The target is Cmr5 from Paenibacillus, a protein associated with the type III-B CRISPR RAMP module. The site is a mostly helical surface on which aromatic and small nonpolar side chains lie among charged ones.

The target sequence is: MKSVAHTYAEKALHSIRQIESSSNDKEYGRLCQLFPSMLLVNGLRLTVAFFRSKAGSDPSSNHGRYLSDMEAALGISSWEKELSSPHMTEYRDLSQRTLKAAVWFKRYAEAILRVEASDSMDA

The starting design, a minibinder of 69 residues, is: SKEGEKILGKVLQANPDKVDKAKKESKKKGDPEPLLVALFEAAIDEAKKNKPVREVWVSLIESVLKEFS

Backbone model:
Amino acid sequence: MKSVAHTYAEKALHSIRQIESSSNDKEYGRLCQLFPSMLLVNGLRLTVAFFRSKAGSDPSSNHGRYLSDMEAALGISSWEKELSSPHMTEYRDLSQRTLKAAVWFKRYAEAILRVEASDSMDA
Amino acid sequence: SKEGEKILGKVLQANPDKVDKAKKESKKKGDPEPLLVALFEAAIDEAKKNKPVREVWVSLIESVLKEFS
């Protein structure tokens, strides 16, 4: 049985390796640096809403791709369904799991995409 | 590559206690996270600037993930 850390590390690596072959990998990397700090400051709902707003109707944009990659890492079917849940315990659990997964994305963005925390200031 | 493997080996040997402790902790817990974090922290600076090292480091990470599957 895989631990959640094992799953998050594995899924994040897969996502980063897929993005590494794209022409816009630096922007994706900046989002990986930005997301954990936004989550901590603004909370999960606002952070996902911001990324969704930036993606518009284009799921292939870097914001849309990041949200989709995080869904895959967390094993959820959609943010809309999960964030519509009324129970605070489930929301807090999802927020904590999302932060843990996002830290692996940030680590790989720094090491593999070679982006720094300062690069996220413009997102 | 053999060059990347040699350099990564030297980088990891610079902090042998940290990696060894993390490996033991990972085996004890059945959880790769301590080892993965130690490998990241030990190699991050070299992986950022040296593509052959980065490639070997990624392969090592993948190997650790498979070991704990």

None of the binders described here has been made or assayed, so all structures and effects on binding are computed predictions.

The binder engages the site mainly through two helices. On helix 3, E33, L36 and V37 gather around target W104, while F40, I44 and K48 follow the target from R107 to E116. On helix 4, W57 lies against target Y108, A111 and I112, and L65 meets target H6 and E10. Each trial makes one or more substitutions in the incumbent, the best design so far, and is judged against it.

Trial 1 makes R54D in helix 4, and the predicted verdict for binding is severe impairment. R54 rests on target I112, close to the like charge of target R114. Aspartate could in principle turn that repulsion into attraction, yet the variant has no reliable placement on the target. The packing of the long arginine side chain may matter more than its awkward charge. The starting design remains the incumbent.

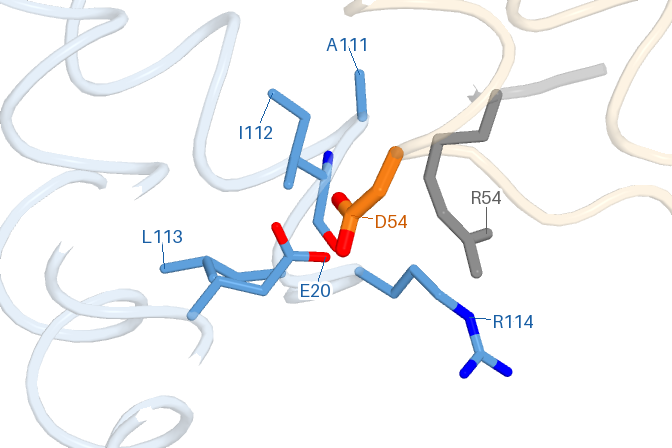
R54D is overlaid on the earlier pose, with the old side chain in gray, the new one in orange and target residues, including E20, I112 and R114, in blue. Here and below, any dashes link polar atoms that lie close in one sampled model; the text follows the consensus of the predictions, so the two can differ.

For trial 2, which combines P32A, K48N and R54K, binding is expected to fall steeply. In the incumbent, P32 touches target H6, and K48 forms salt bridges with target E110 and E116. Asparagine is too short and neutral to reproduce those bridges, whereas lysine at 54 at least conserves the charge. The variant cannot be positioned with confidence, and the damage cannot be assigned to any one substitution.

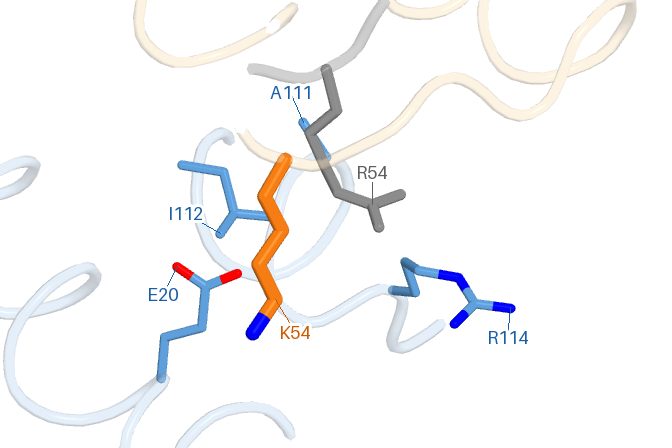
R54K is overlaid on the earlier pose beside target E20, A111, I112 and R114.

In trial 3, the variant carrying F40H, R54H and L65Q is predicted to perform far worse than the incumbent. The original residues pack along much of the site: F40 on target R107, R54 on target I112, and L65 on target H6 and E10. No dependable complex emerges once they are replaced. Lost packing is a plausible cause, but the result applies only to the combination.

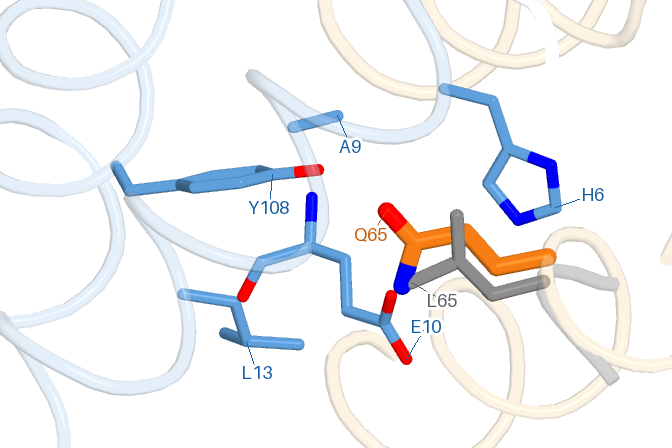
L65Q is shown with target H6, A9, E10, L13 and Y108.

Trial 4 pairs D31P with V37I, which sharply lowers modelled binding. D31, in a loop, forms a hydrogen bond with target S3, and V37 contacts target W104. Proline has no side-chain group for such a bond and restricts the backbone, while isoleucine adds bulk beside the tryptophan. Either could be responsible, and the variant's pose is too uncertain to decide between them.

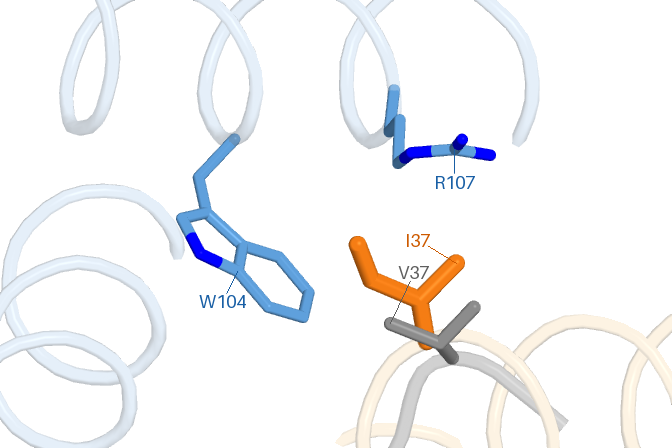
V37I is shown with target W104 and R107.

Trial 5 builds L36W from the incumbent, and the variant is predicted to be much the weaker binder. L36 belongs to the helix 3 cluster around target W104. With tryptophan in its place, no convincing binding arrangement is found. Both residues are hydrophobic, so the likely problem is shape: a rigid double ring may not fit where leucine does.

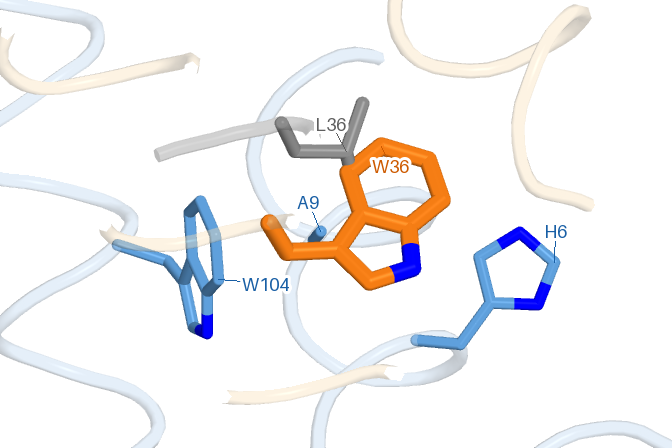
L36W is shown with target H6, A9 and W104.

In trial 6, P32N greatly reduces computed binding. Proline packs against target H6, whereas asparagine only grazes target S3, and the binder shifts. New salt bridges join E33 to target K100 and R54 to target D25, and F40 reaches target Y108. However, D31 loses its hydrogen bond to target S3, and I44 leaves target E110 and A111. Proline seems to help seat helix 3, and the new contacts apparently do not repay the lost ones.

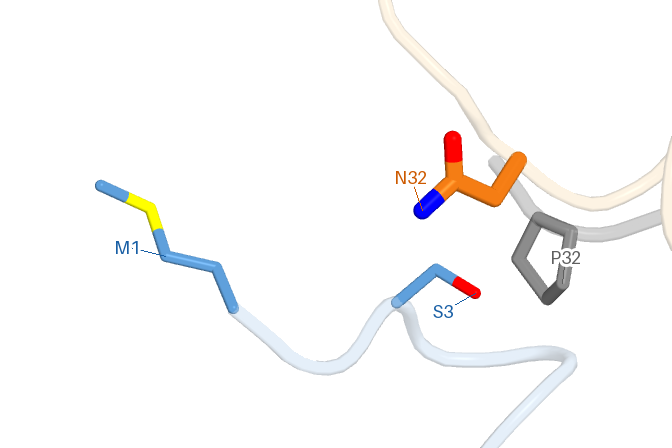
P32N is shown near target M1 and S3, with the old binder overlaid on the new pose.

If F40Y, V58W and E62G are introduced, as in trial 7, the forecast is a large loss of binding. Besides the contact of F40 with target R107, the incumbent has V58 against target R17 and I112, and a salt bridge from E62 to that same R17. Tryptophan may crowd this region, and glycine both removes the charge and tends to destabilize helices. Without a trustworthy pose, these remain possibilities.

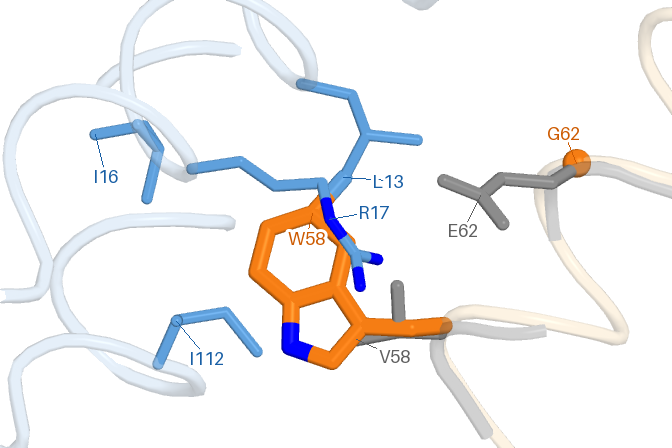
V58W and E62G are shown with target L13, I16, R17 and I112.

For L65N, in trial 8, binding is expected to drop a long way. Leucine packs against target H6 and E10 and shares a backbone hydrogen bond with the histidine, while the asparagine variant has no well-defined pose. The two side chains branch similarly but differ greatly in polarity, which suggests that position 65 needs nonpolar surface.

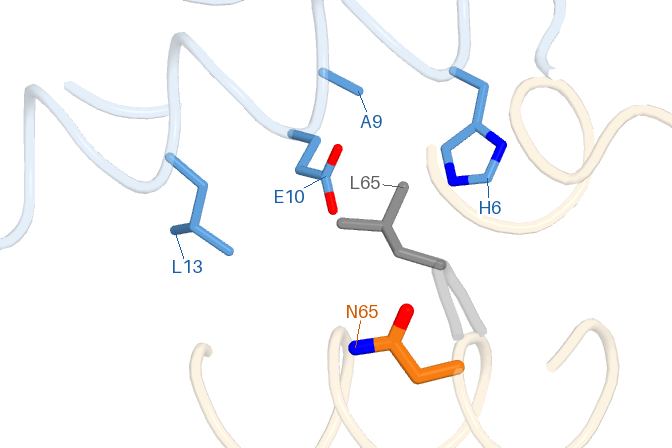
L65N is overlaid on the earlier pose beside target H6, A9, E10 and L13.

In trial 9, the variant with P32E and V37L performs far below the incumbent in predicted binding. E32 trades the proline's contact with target H6 for packing and a hydrogen bond at target S3, and L37 touches target R107 as well as W104. The binder also moves, bringing F40 to target Y108 and R54 to target E20 and D25. D31 loses target S3, and I44 and K48 no longer pack against target E110. The resemblance to P32N points toward the missing proline, although V37L may contribute.

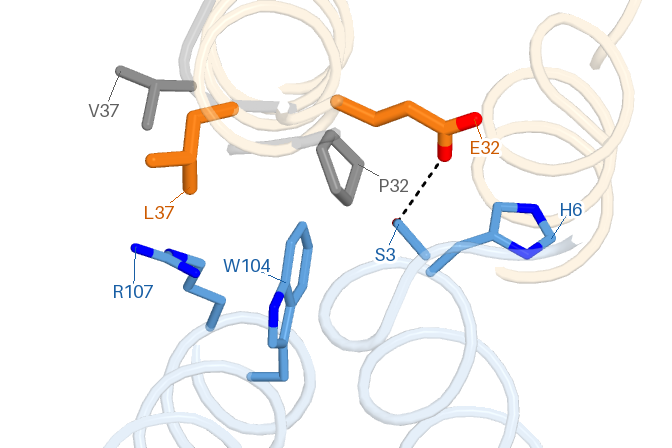
P32E and V37L are shown with target S3, H6, W104 and R107, with the old binder overlaid on the new pose.

Trial 10 brings together E33Y, L65T and S69L, which lower predicted binding drastically. E33 originally lies against target A5 and W104, L65 covers target H6 and E10, and the terminal S69 just brushes target K2 and H6. The new contacts cannot be established. A small polar residue at 65 may be costly, as L65N suggests, but its effect is not isolated here.

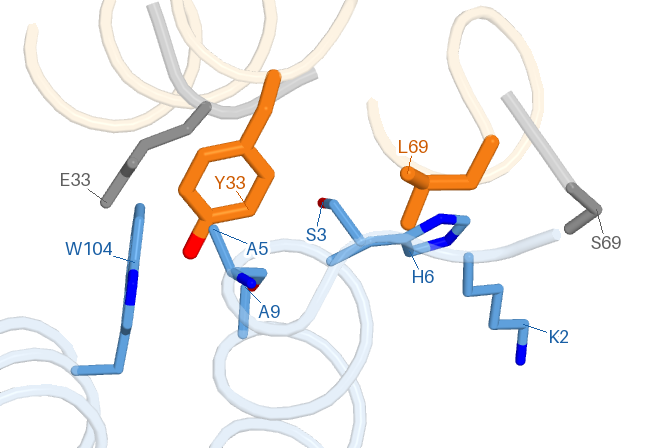
E33Y and S69L are overlaid on the earlier pose near target K2, A5, H6 and W104.

Trial 11 builds L65F from the incumbent, still the starting design, and the variant is predicted to be the stronger binder. Phenylalanine keeps the packing on target H6 and E10 and extends it to target A9, although the backbone hydrogen bond is lost. The larger ring probably covers this patch of helix more fully, in keeping with the poor showing of polar replacements. The L65F variant becomes the incumbent.

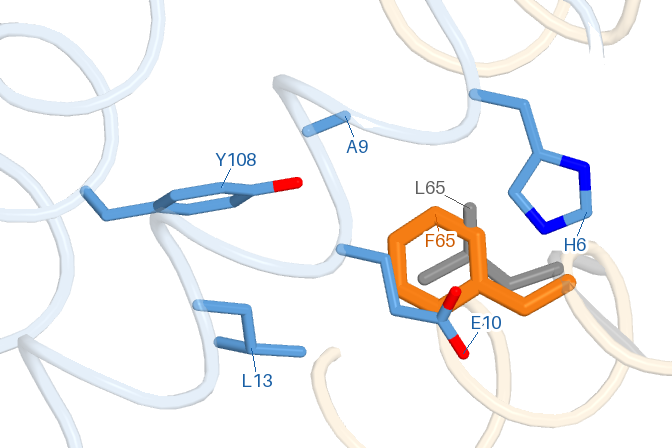
L65F is shown with target H6, A9, E10, L13 and Y108.

In trial 12, D31V, V37K and K48H together strongly reduce modelled binding. Valine cannot make the hydrogen bond of D31 to target S3, and lysine puts a charge where V37 meets target W104. Histidine, shorter and mostly neutral, is unlikely to replace the salt bridges of K48 to target E110 and E116. Any of these could explain why no credible pose is found.

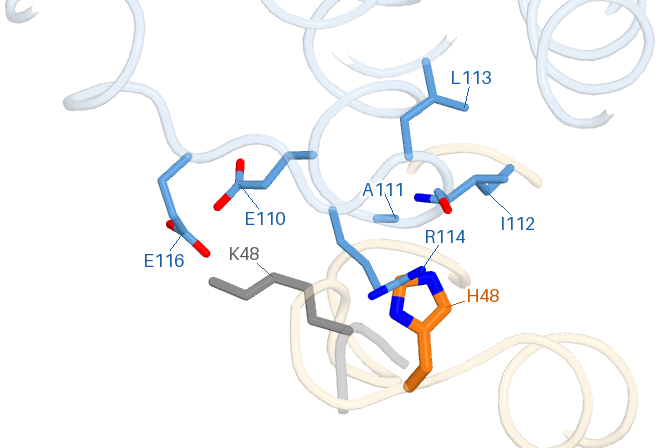
K48H is overlaid on the earlier pose near target E110, R114 and E116.

If F40L and K48R are introduced, as in trial 13, the computed verdict is a major impairment of binding. L40 still contacts target R107. R48 keeps the salt bridge to target E116, packs against target A111 and R114, and forms a hydrogen bond to the backbone of target E110 in place of the lysine's salt bridge. The loss of that bridge or of the ring at 40 may matter, but the contacts do not readily explain so large a decline.

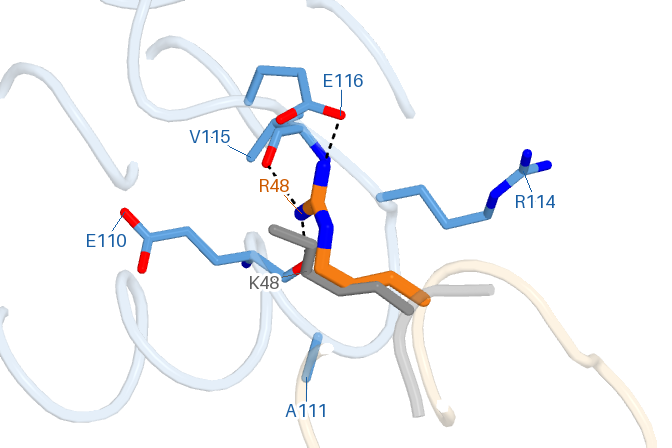
K48R is shown with target E110, A111, R114, V115 and E116.

For I44N, in trial 14, binding is expected to fall heavily. Isoleucine sits against target E110 and A111, whereas asparagine scarcely reaches them or target R107. Nearby, K48 gains contact with target A111 but loses its salt bridge to target E110, and W57 loses target Y108. A nonpolar residue at 44 thus appears to support its neighbours' contacts as well as its own.

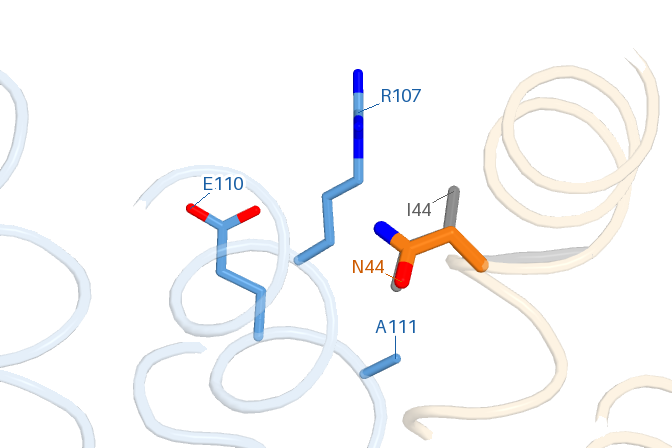
I44N is shown with target R107, E110 and A111.

In trial 15, the variant with I44L and V58I is predicted to outperform the incumbent. The partners are unchanged: target E110 and A111 for position 44, and target R17 and I112 for position 58. Different branching at one position or an extra carbon at the other may give a closer fit, though the contacts do not show why the pair helps. Both substitutions join L65F in the new incumbent.

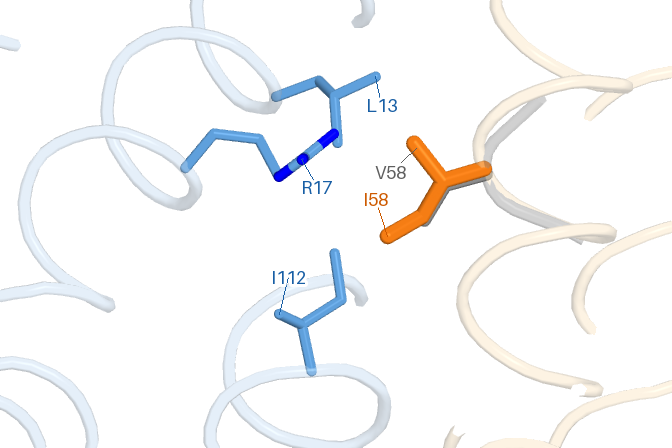
V58I is shown with target L13, R17 and I112.

Trial 16 makes L36F, L44M and F68L, which lower computed binding by a wide margin. Beforehand, L36 contacts target W104, L44 contacts target E110 and A111, and F68 only skims target M1 and H6. Afterward, the binder's placement is uncertain. An aromatic ring at 36 recalls L36W and may again fit poorly, but the other substitutions cannot be excluded.

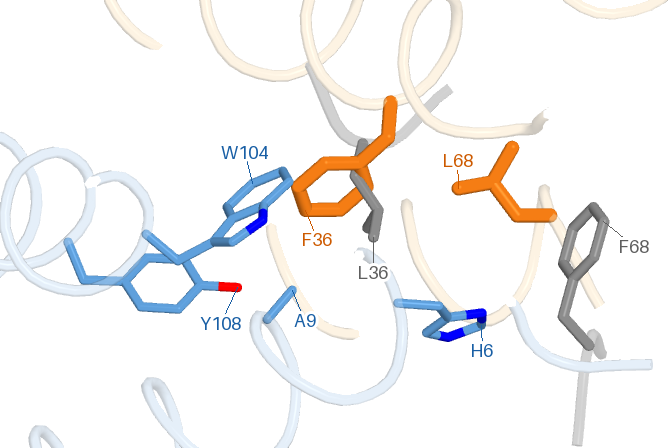
L36F and F68L are shown with target H6, A9, W104 and Y108.

Trial 17 builds F40H, A47V and E62K into the incumbent, giving what is predicted to be the stronger binder. H40 preserves the contact with target R107, and V47 packs against target A111, which alanine hardly reaches. K62 gives up the salt bridge to target R17 and places a like charge near it, but gains packing on target L13. F65 also recovers the backbone hydrogen bond with target H6. The added packing may outweigh the electrostatic cost, although no substitution can be credited alone. F40H, also present in trial 3, is evidently tolerable in this setting. All three are carried forward.

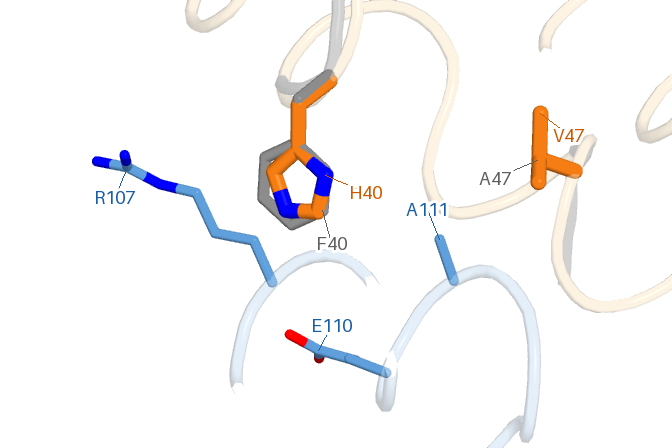
F40H and A47V are shown with target R107, E110 and A111.

This last incumbent is the best design overall. It carries F40H, I44L, A47V, V58I, E62K and L65F, has a confidently modelled interface, and is predicted to bind far better than the starting design.

Its sequence is: SKEGEKILGKVLQANPDKVDKAKKESKKKGDPEPLLVALHEAALDEVKKNKPVREVWISLIKSVFKEFS

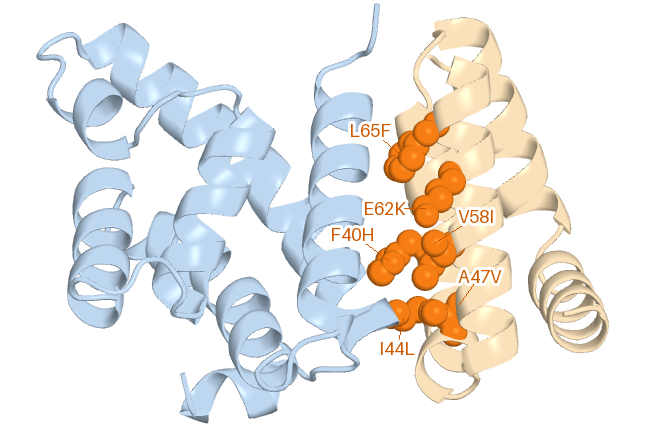
The final complex is shown with the target in pale blue, the binder in pale orange and the side chains that differ from the start as orange spheres.

For this target, the predictions favor closely fitted nonpolar packing along binder helices 3 and 4. Phenylalanine at 65, the only gain traced to a single substitution, covers target H6, A9, E10 and L13 in the final complex. Aliphatic residues at 44, 47 and 58 join W57, which is never varied, around target A111 and I112. L36 and V37 suit target W104, proline at 32 appears to hold the pose, and either phenylalanine or histidine at 40 can lie against target R107.

Around this packing, the favored design keeps D31 bonded to target S3, K48 paired with target E116 and R54 resting on target I112, while binder E55 supplies a salt bridge to target R17. The predictions argue against small polar residues at 44 and 65, bulky rings at 36, aspartate at 54 and replacement of P32. They also suggest that charge pairing alone is a poor guide, since the best design tolerates nearby like charges at both 54 and 62, where long side chains also pack against the target.